# Substitutions in a nanobody against a Rieske domain-containing protein

The nanobody covered a patch of strands and adjoining loops on its target, a Rieske domain-containing protein. The strands presented mostly hydrophobic side chains, with acidic residues in the loops beside them. All structures and outcomes described here were computed, and none was measured.

Target sequence: MLPGRNTTGTRGTHRAPRFASVMSDPTWVAVCRYEDLDAEHGVAVLVHGRGVAVFRSAEGRVLAVANRDPFSRGSALAKGLVGTVDGVTYVSCPTHLRAFDLDTGVCLEEPHVRVSTYDVRVREGMVEVGPRRAA

Starting nanobody (VHH) sequence: EVQLVESGGGLVQPGGSLRLSCAASGFPFGLFPMSWVRQAPGKGLEWVATITGIFGITDYVDSVKGRFTISRDNAKKSLYLQMNSLRAEDTAVYYCAKGNIKDSPDFSRGQGTLVTVSS

Predicted complex (target, then binder):
Amino acid sequence: MLPGRNTTGTRGTHRAPRFASVMSDPTWVAVCRYEDLDAEHGVAVLVHGRGVAVFRSAEGRVLAVANRDPFSRGSALAKGLVGTVDGVTYVSCPTHLRAFDLDTGVCLEEPHVRVSTYDVRVREGMVEVGPRRAA
Amino acid sequence: EVQLVESGGGLVQPGGSLRLSCAASGFPFGLFPMSWVRQAPGKGLEWVATITGIFGITDYVDSVKGRFTISRDNAKKSLYLQMNSLRAEDTAVYYCAKGNIKDSPDFSRGQGTLVTVSS
């Protein structure tokens, strides 16, 4: 039996339980329930003190990128418009007319610009965000 | 794999018009900027125009502004170049290219279609 997220402090950190061989990896942070993450919507979360935008695609995949919009100070990518073309999920901002591929973090209009992506998984009904992949 | 097939080139007199088409496949066409580039005989590649995928924002080299119009039909996975008021210096092989070629060295292109503007 693993202790619940709420018993070990803020943001669902885990202590190693004295019985379990199932190991919580402390680099993975549970951020919300999968059922609470609406399709084609994003939420802003904190992962080890960093702002991360977590999205659910129309097909049910979870994707995570840095929440800061590199084209607009103070903007949050979690607030962007989510869409899908040929199975590729993106987030867009109509005010600066740019979109980011949520799998790669690459700006579609300016491919030399990218946002960091994060590993993400669903485990026991929880969306968990893991290591940052790209800067 | 990315496939781009240009068509619509031909021989035209100065002041005439042509419409180029490009059929695209093998990538999520509606996401990516698409460009036209051209190569005049004995010269290097010149960027002509770009249109972005999501928002359809266009940009043109100065020498064609007001004469050429880039457009796309994402449902048909097709890119177009309407060329009006053609001049002899527009004579070139025209290529359809994936990406914003103006800002990127990496691009895929087709085999091209020849436009000849001659009296």

Numbering runs sequentially along each chain, without an antibody scheme. In the binder's CDR1 loop, Pro28 rested on target Asp86, Leu31 on Val85, Val88, Tyr90 and Leu108, and Pro33 on Leu108. In CDR2, Thr52 met target Glu109, Ile54 met Tyr90, and Phe55 and Ile57 shared Leu97. Framework Lys77 formed a salt bridge with target Asp86. Each step altered the best binder so far, called the parent, and was judged against it.

Step 1. Phe55→Arg in CDR2 was predicted to bind far worse. The phenyl ring had lain against target Ser92, Pro94, Leu97 and Arg98, whereas the variant could not be placed reliably. A flexible, positively charged chain probably made a poor replacement for a flat ring, especially near the target's own arginine.

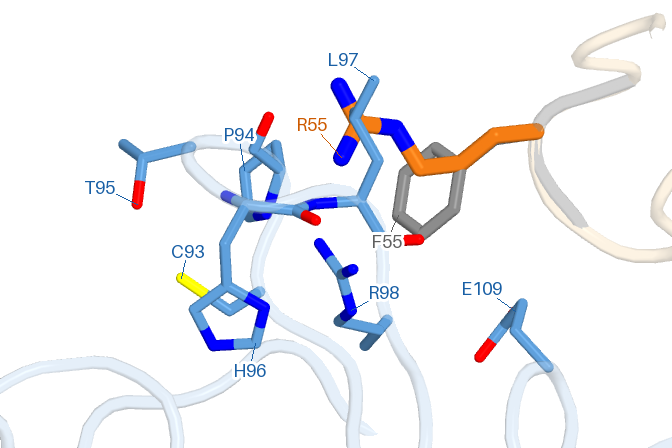
Phe55→Arg overlaid on the parent's pose near target Pro94, Leu97 and Arg98, with the old side chain gray, the new one orange and target residues blue. The close-ups each come from a single predicted structure, whose polar contacts are dashed; a bond that most other predictions lack is treated as absent in the text.

Step 2. Phe55→Val brought a large predicted loss. The ring's packing around target Pro94 and Leu97 gave way to an uncertain binding arrangement. Valine is nonpolar but short, which suggested that hydrophobic character alone was insufficient here.

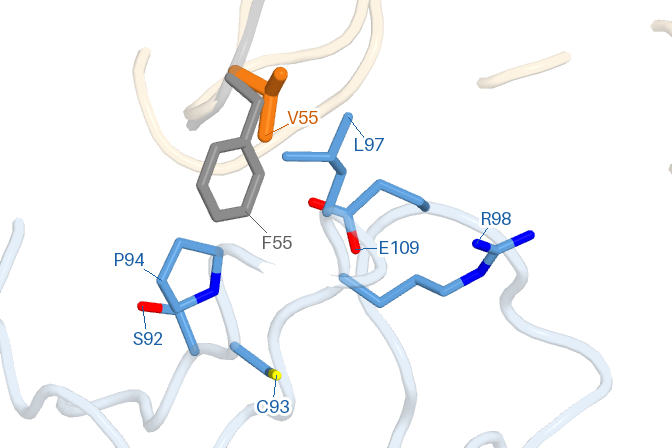
Phe55→Val overlaid on the parent's pose, beside target Ser92, Pro94 and Leu97.

Step 3. With Thr52→Ser in CDR2, the nanobody was expected to be a weaker binder. Threonine had leaned on target Glu109, and no dependable complex emerged with serine. Serine keeps the hydroxyl but lacks the methyl group, which may have supplied packing or steadied the loop.

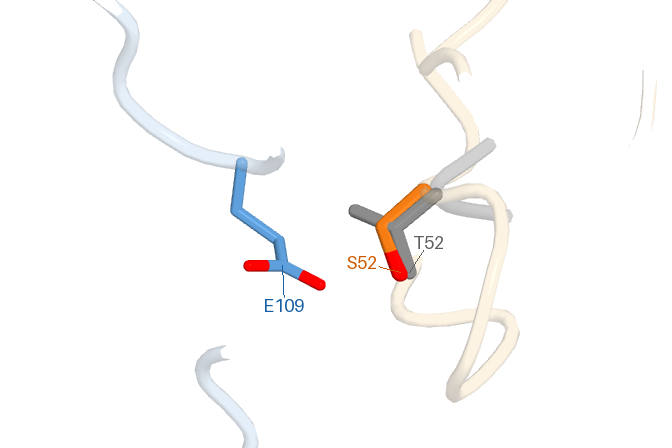
Thr52→Ser beside target Glu109.

Step 4. Phe55→Thr was predicted to be severely damaging. The model found no convincing replacement for the pose that had set the ring against target Pro94 and Leu97. Threonine resembles valine in shape and is more polar, so it probably shared the same lack of reach.

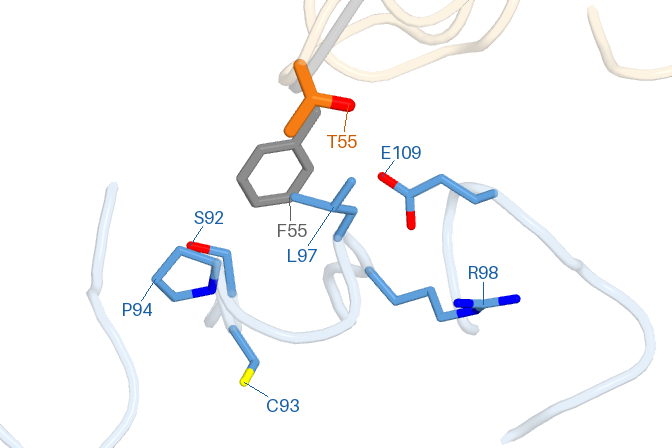
Phe55→Thr overlaid on the parent's pose, with target Ser92, Pro94 and Arg98.

Step 5. Leu31→Val + Phe55→Met, spanning CDR1 and CDR2, was predicted to bind worse. The old side chains had occupied separate target patches, around Val88 and Pro94, but the variant's placement was too uncertain to read contacts from. One substitution shortened a side chain and the other removed a ring, and their effects could not be separated.

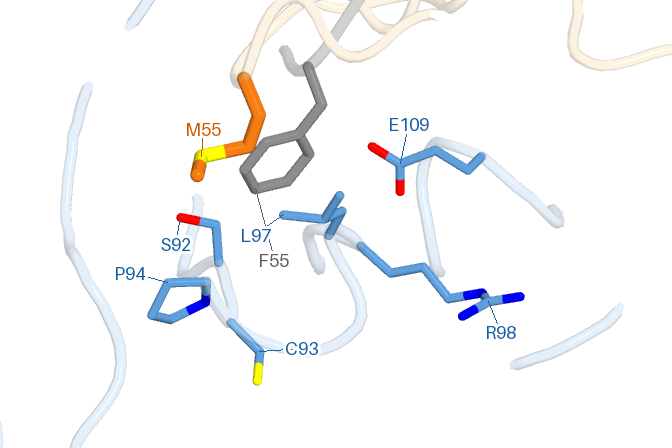
Phe55→Met near target Ser92, Pro94, Leu97 and Arg98.

Step 6. Phe55→Tyr + Ile57→Val, both in CDR2, gave a large predicted gain and became the parent. Tyr55 kept the packing on target Ser92, Pro94 and Leu97, exchanged Arg98 for Cys93, and added a hydrogen bond to Ser92. Val57 touched target Leu97 as isoleucine had. A ring bearing a well-placed hydroxyl was a plausible explanation, although neither substitution was tested alone.

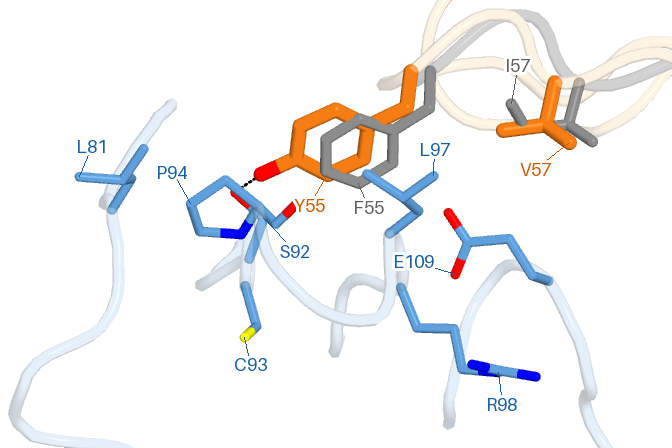
Phe55→Tyr + Ile57→Val with target Ser92, Cys93, Pro94 and Leu97.

Step 7. Phe29→Tyr in CDR1 was predicted to be tolerated, with essentially no change, and was not carried forward. Either ring only grazed target Asp86, so the added hydroxyl apparently had little to engage.

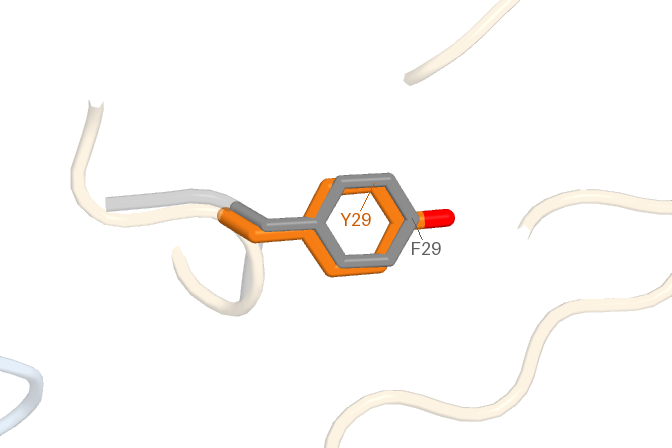
Phe29→Tyr, with no target residue near enough to be drawn.

Step 8. Pro33→Ala + Tyr55→Phe was expected to make a much weaker binder. In the parent, Pro33 had pressed on target Leu108 and Tyr55 had hydrogen-bonded to Ser92; the variant had no trustworthy pose. Alanine may have loosened CDR1 by removing proline's backbone constraint, while phenylalanine lacked the bonding hydroxyl. Either or both could have been responsible.

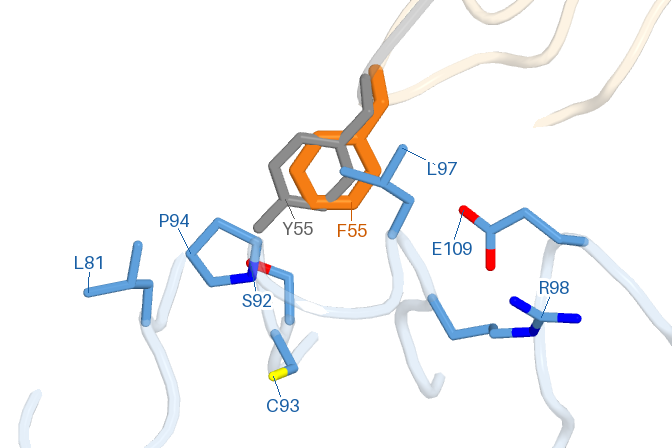
Tyr55→Phe near target Ser92, Pro94 and Leu97.

Step 9. Asp103→Tyr in CDR3 was predicted to be advantageous and was kept. Aspartate had made no lasting contact, whereas tyrosine lay against the target loop at Glu110, Pro111 and His112. The ring probably helped by extending the interface, and removing a negative charge near an acidic loop may also have contributed.

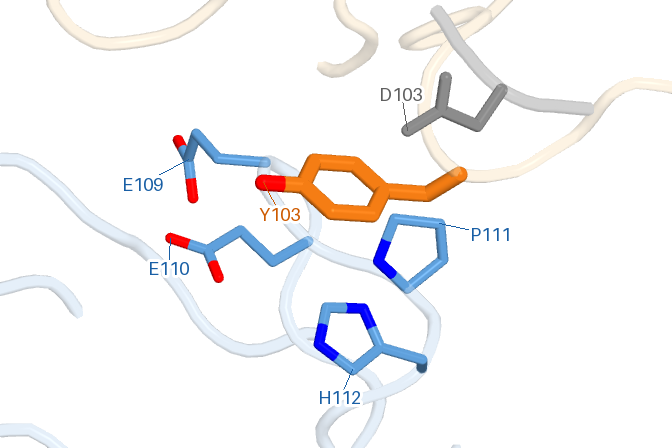
Asp103→Tyr near target Glu110, Pro111 and His112, with the old binder overlaid on the new pose.

Step 10. For Pro28→Lys + Asn100→Arg, in CDR1 and CDR3, the predicted loss was large. Pro28 had touched target Val85 and Asp86, and Asn100 had hydrogen-bonded to the backbone of target Glu109. The variant could not be positioned with confidence. Positive charges might seem suited to these acidic neighbours, but apparently did not compensate for disturbing the fit at one or both sites.

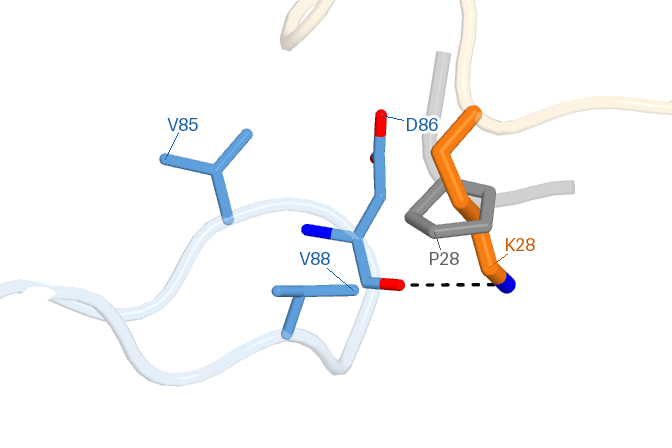
Pro28→Lys beside target Val85, Asp86 and Val88.

Step 11. The CDR1 substitution Leu31→Met was predicted to bind worse. Methionine still reached target Val85, Val88 and Leu108, but no longer Tyr90. That missing contact need not have been the cause: a flexible, unbranched chain may simply have been costlier to hold in this patch.

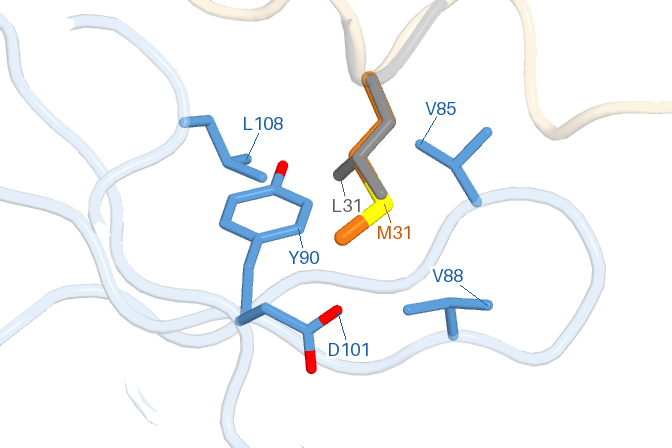
Leu31→Met among target Val85, Val88, Tyr90 and Leu108.

Step 12. Leu31→Val was predicted to bind better and joined the parent. Valine also gave up target Tyr90 while keeping Val85, Val88 and Leu108. Nearby, binder Pro28 gained contact with target Val88, and the backbones of Phe29 and Gly30 formed hydrogen bonds to target Asp86. The compact side chain probably let CDR1 settle closer. This cast suspicion on Met55 in step 5, although the parent there was different.

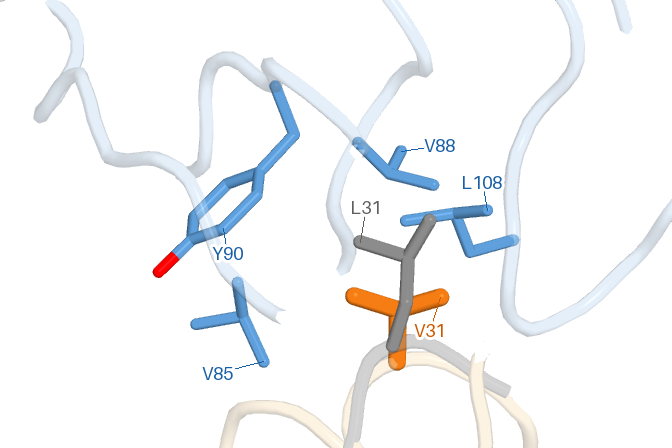
Leu31→Val among target Val85, Val88, Tyr90 and Leu108.

Step 13. Val31→Trp was predicted to be highly damaging. Tryptophan kept valine's partners and added target Tyr90, Ala99, Phe100 and Asp101, while binder Phe32 newly touched target Leu108 and Ile54 reached Val85. These extra contacts did not explain the outcome. The bulky indole may have strained the loop or shielded the target's aspartate from water.

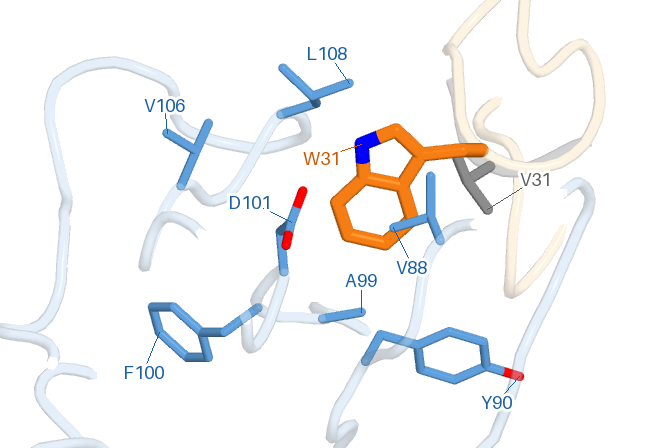
Val31→Trp with target Tyr90, Ala99, Phe100, Asp101 and Leu108.

Step 14. Ile54→Thr in CDR2 was expected to yield a far weaker binder. Threonine retained target Tyr90 and added Ala99, but binder Val31 lost its contact with target Leu108. A smaller, polar side chain probably suited this hydrophobic surface poorly, with effects that spread to CDR1.

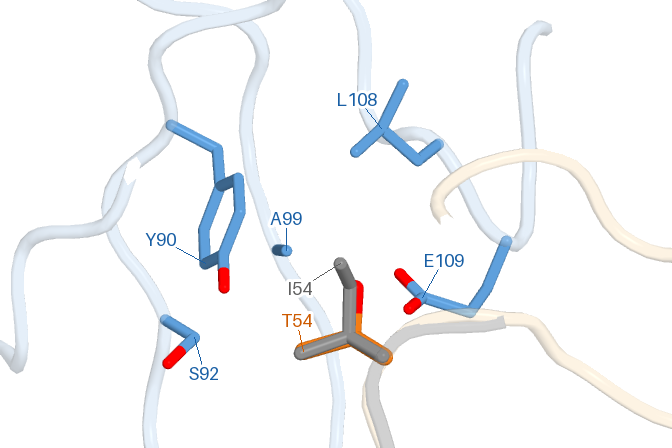
Ile54→Thr near target Tyr90, Ala99 and Leu108.

Step 15. Val31→Leu + Tyr55→Phe, restoring two starting residues, produced a predicted loss. Leu31 regained target Tyr90 and Phe55 regained Arg98. However, the hydrogen bond to target Ser92 disappeared, as did those from the binder's Phe29 and Gly30 backbones to Asp86. These bonds seemed to matter more than the recovered packing, though each substitution's share remained unknown.

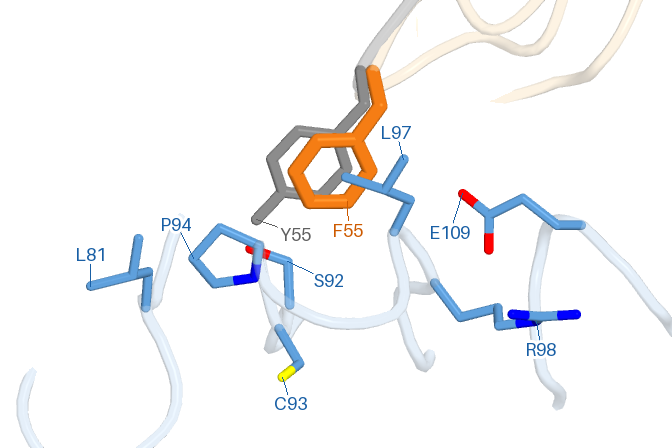
Tyr55→Phe with target Ser92, Cys93, Pro94, Leu97 and Arg98.

Step 16. With Tyr55→Lys + Val57→Leu, the nanobody was predicted to bind far worse. Lys55 hydrogen-bonded to the backbone of target Cys93 but lost the ring's packing and its bond to Ser92, while Leu57 stayed on Leu97. Elsewhere, binder Pro33 left target Leu108, Tyr103 left His112, and Lys77 lost its salt bridge to Asp86. Such scattered losses suggested that the pair had shifted the whole binder.

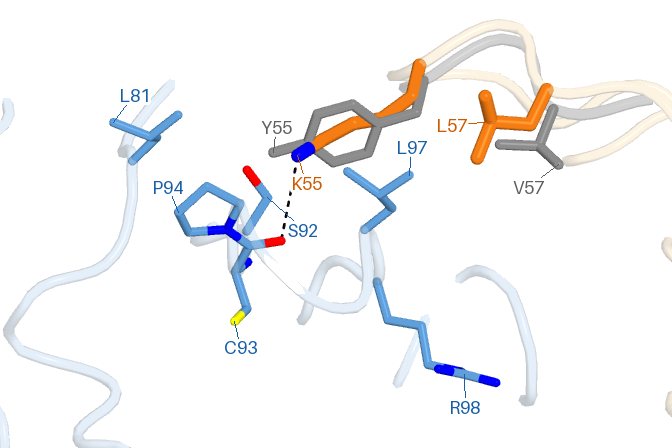
Tyr55→Lys + Val57→Leu near target Ser92, Cys93 and Leu97.

The best design overall came from step 12 and carried Leu31→Val + Phe55→Tyr + Ile57→Val + Asp103→Tyr. It was predicted to bind far better than the start, and its interface was modelled with confidence.

Final sequence: EVQLVESGGGLVQPGGSLRLSCAASGFPFGVFPMSWVRQAPGKGLEWVATITGIYGVTDYVDSVKGRFTISRDNAKKSLYLQMNSLRAEDTAVYYCAKGNIKYSPDFSRGQGTLVTVSS

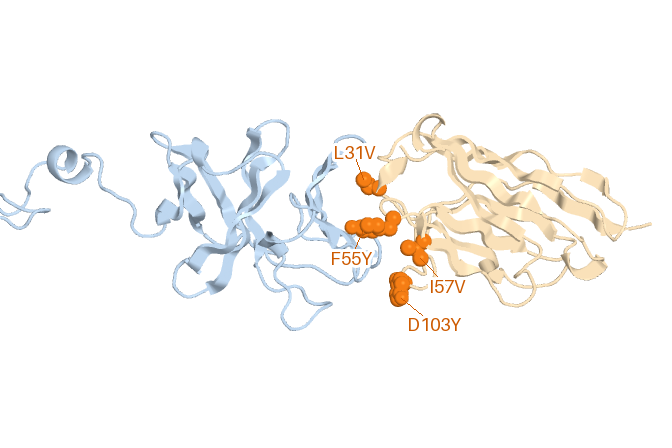
The whole final complex, with the target pale blue, the binder pale orange and side chains that differ from the start as orange spheres.

Against this target, the predictions favored close hydrophobic packing supported by hydrogen bonds. In CDR2, that meant tyrosine at binder position 55, covering target Pro94 and Leu97 and bonding to Ser92, accompanied by valine at 57. They also favored nonpolar Ile54 against target Tyr90 and branched Thr52 against Glu109. In CDR1, a compact valine at 31 suited the target's Val85, Val88 and Leu108 patch, with the neighbouring binder backbone and framework Lys77 engaging target Asp86. In CDR3, an aromatic tyrosine at 103 extended coverage to target Glu110 and His112.

The predictions argued against small or positively charged side chains at binder position 55, long or bulky ones at 31, a polar threonine at 54 and serine at 52. More tentatively, they favored keeping binder Pro28, Pro33 and Asn100, each of which was replaced only alongside another substitution.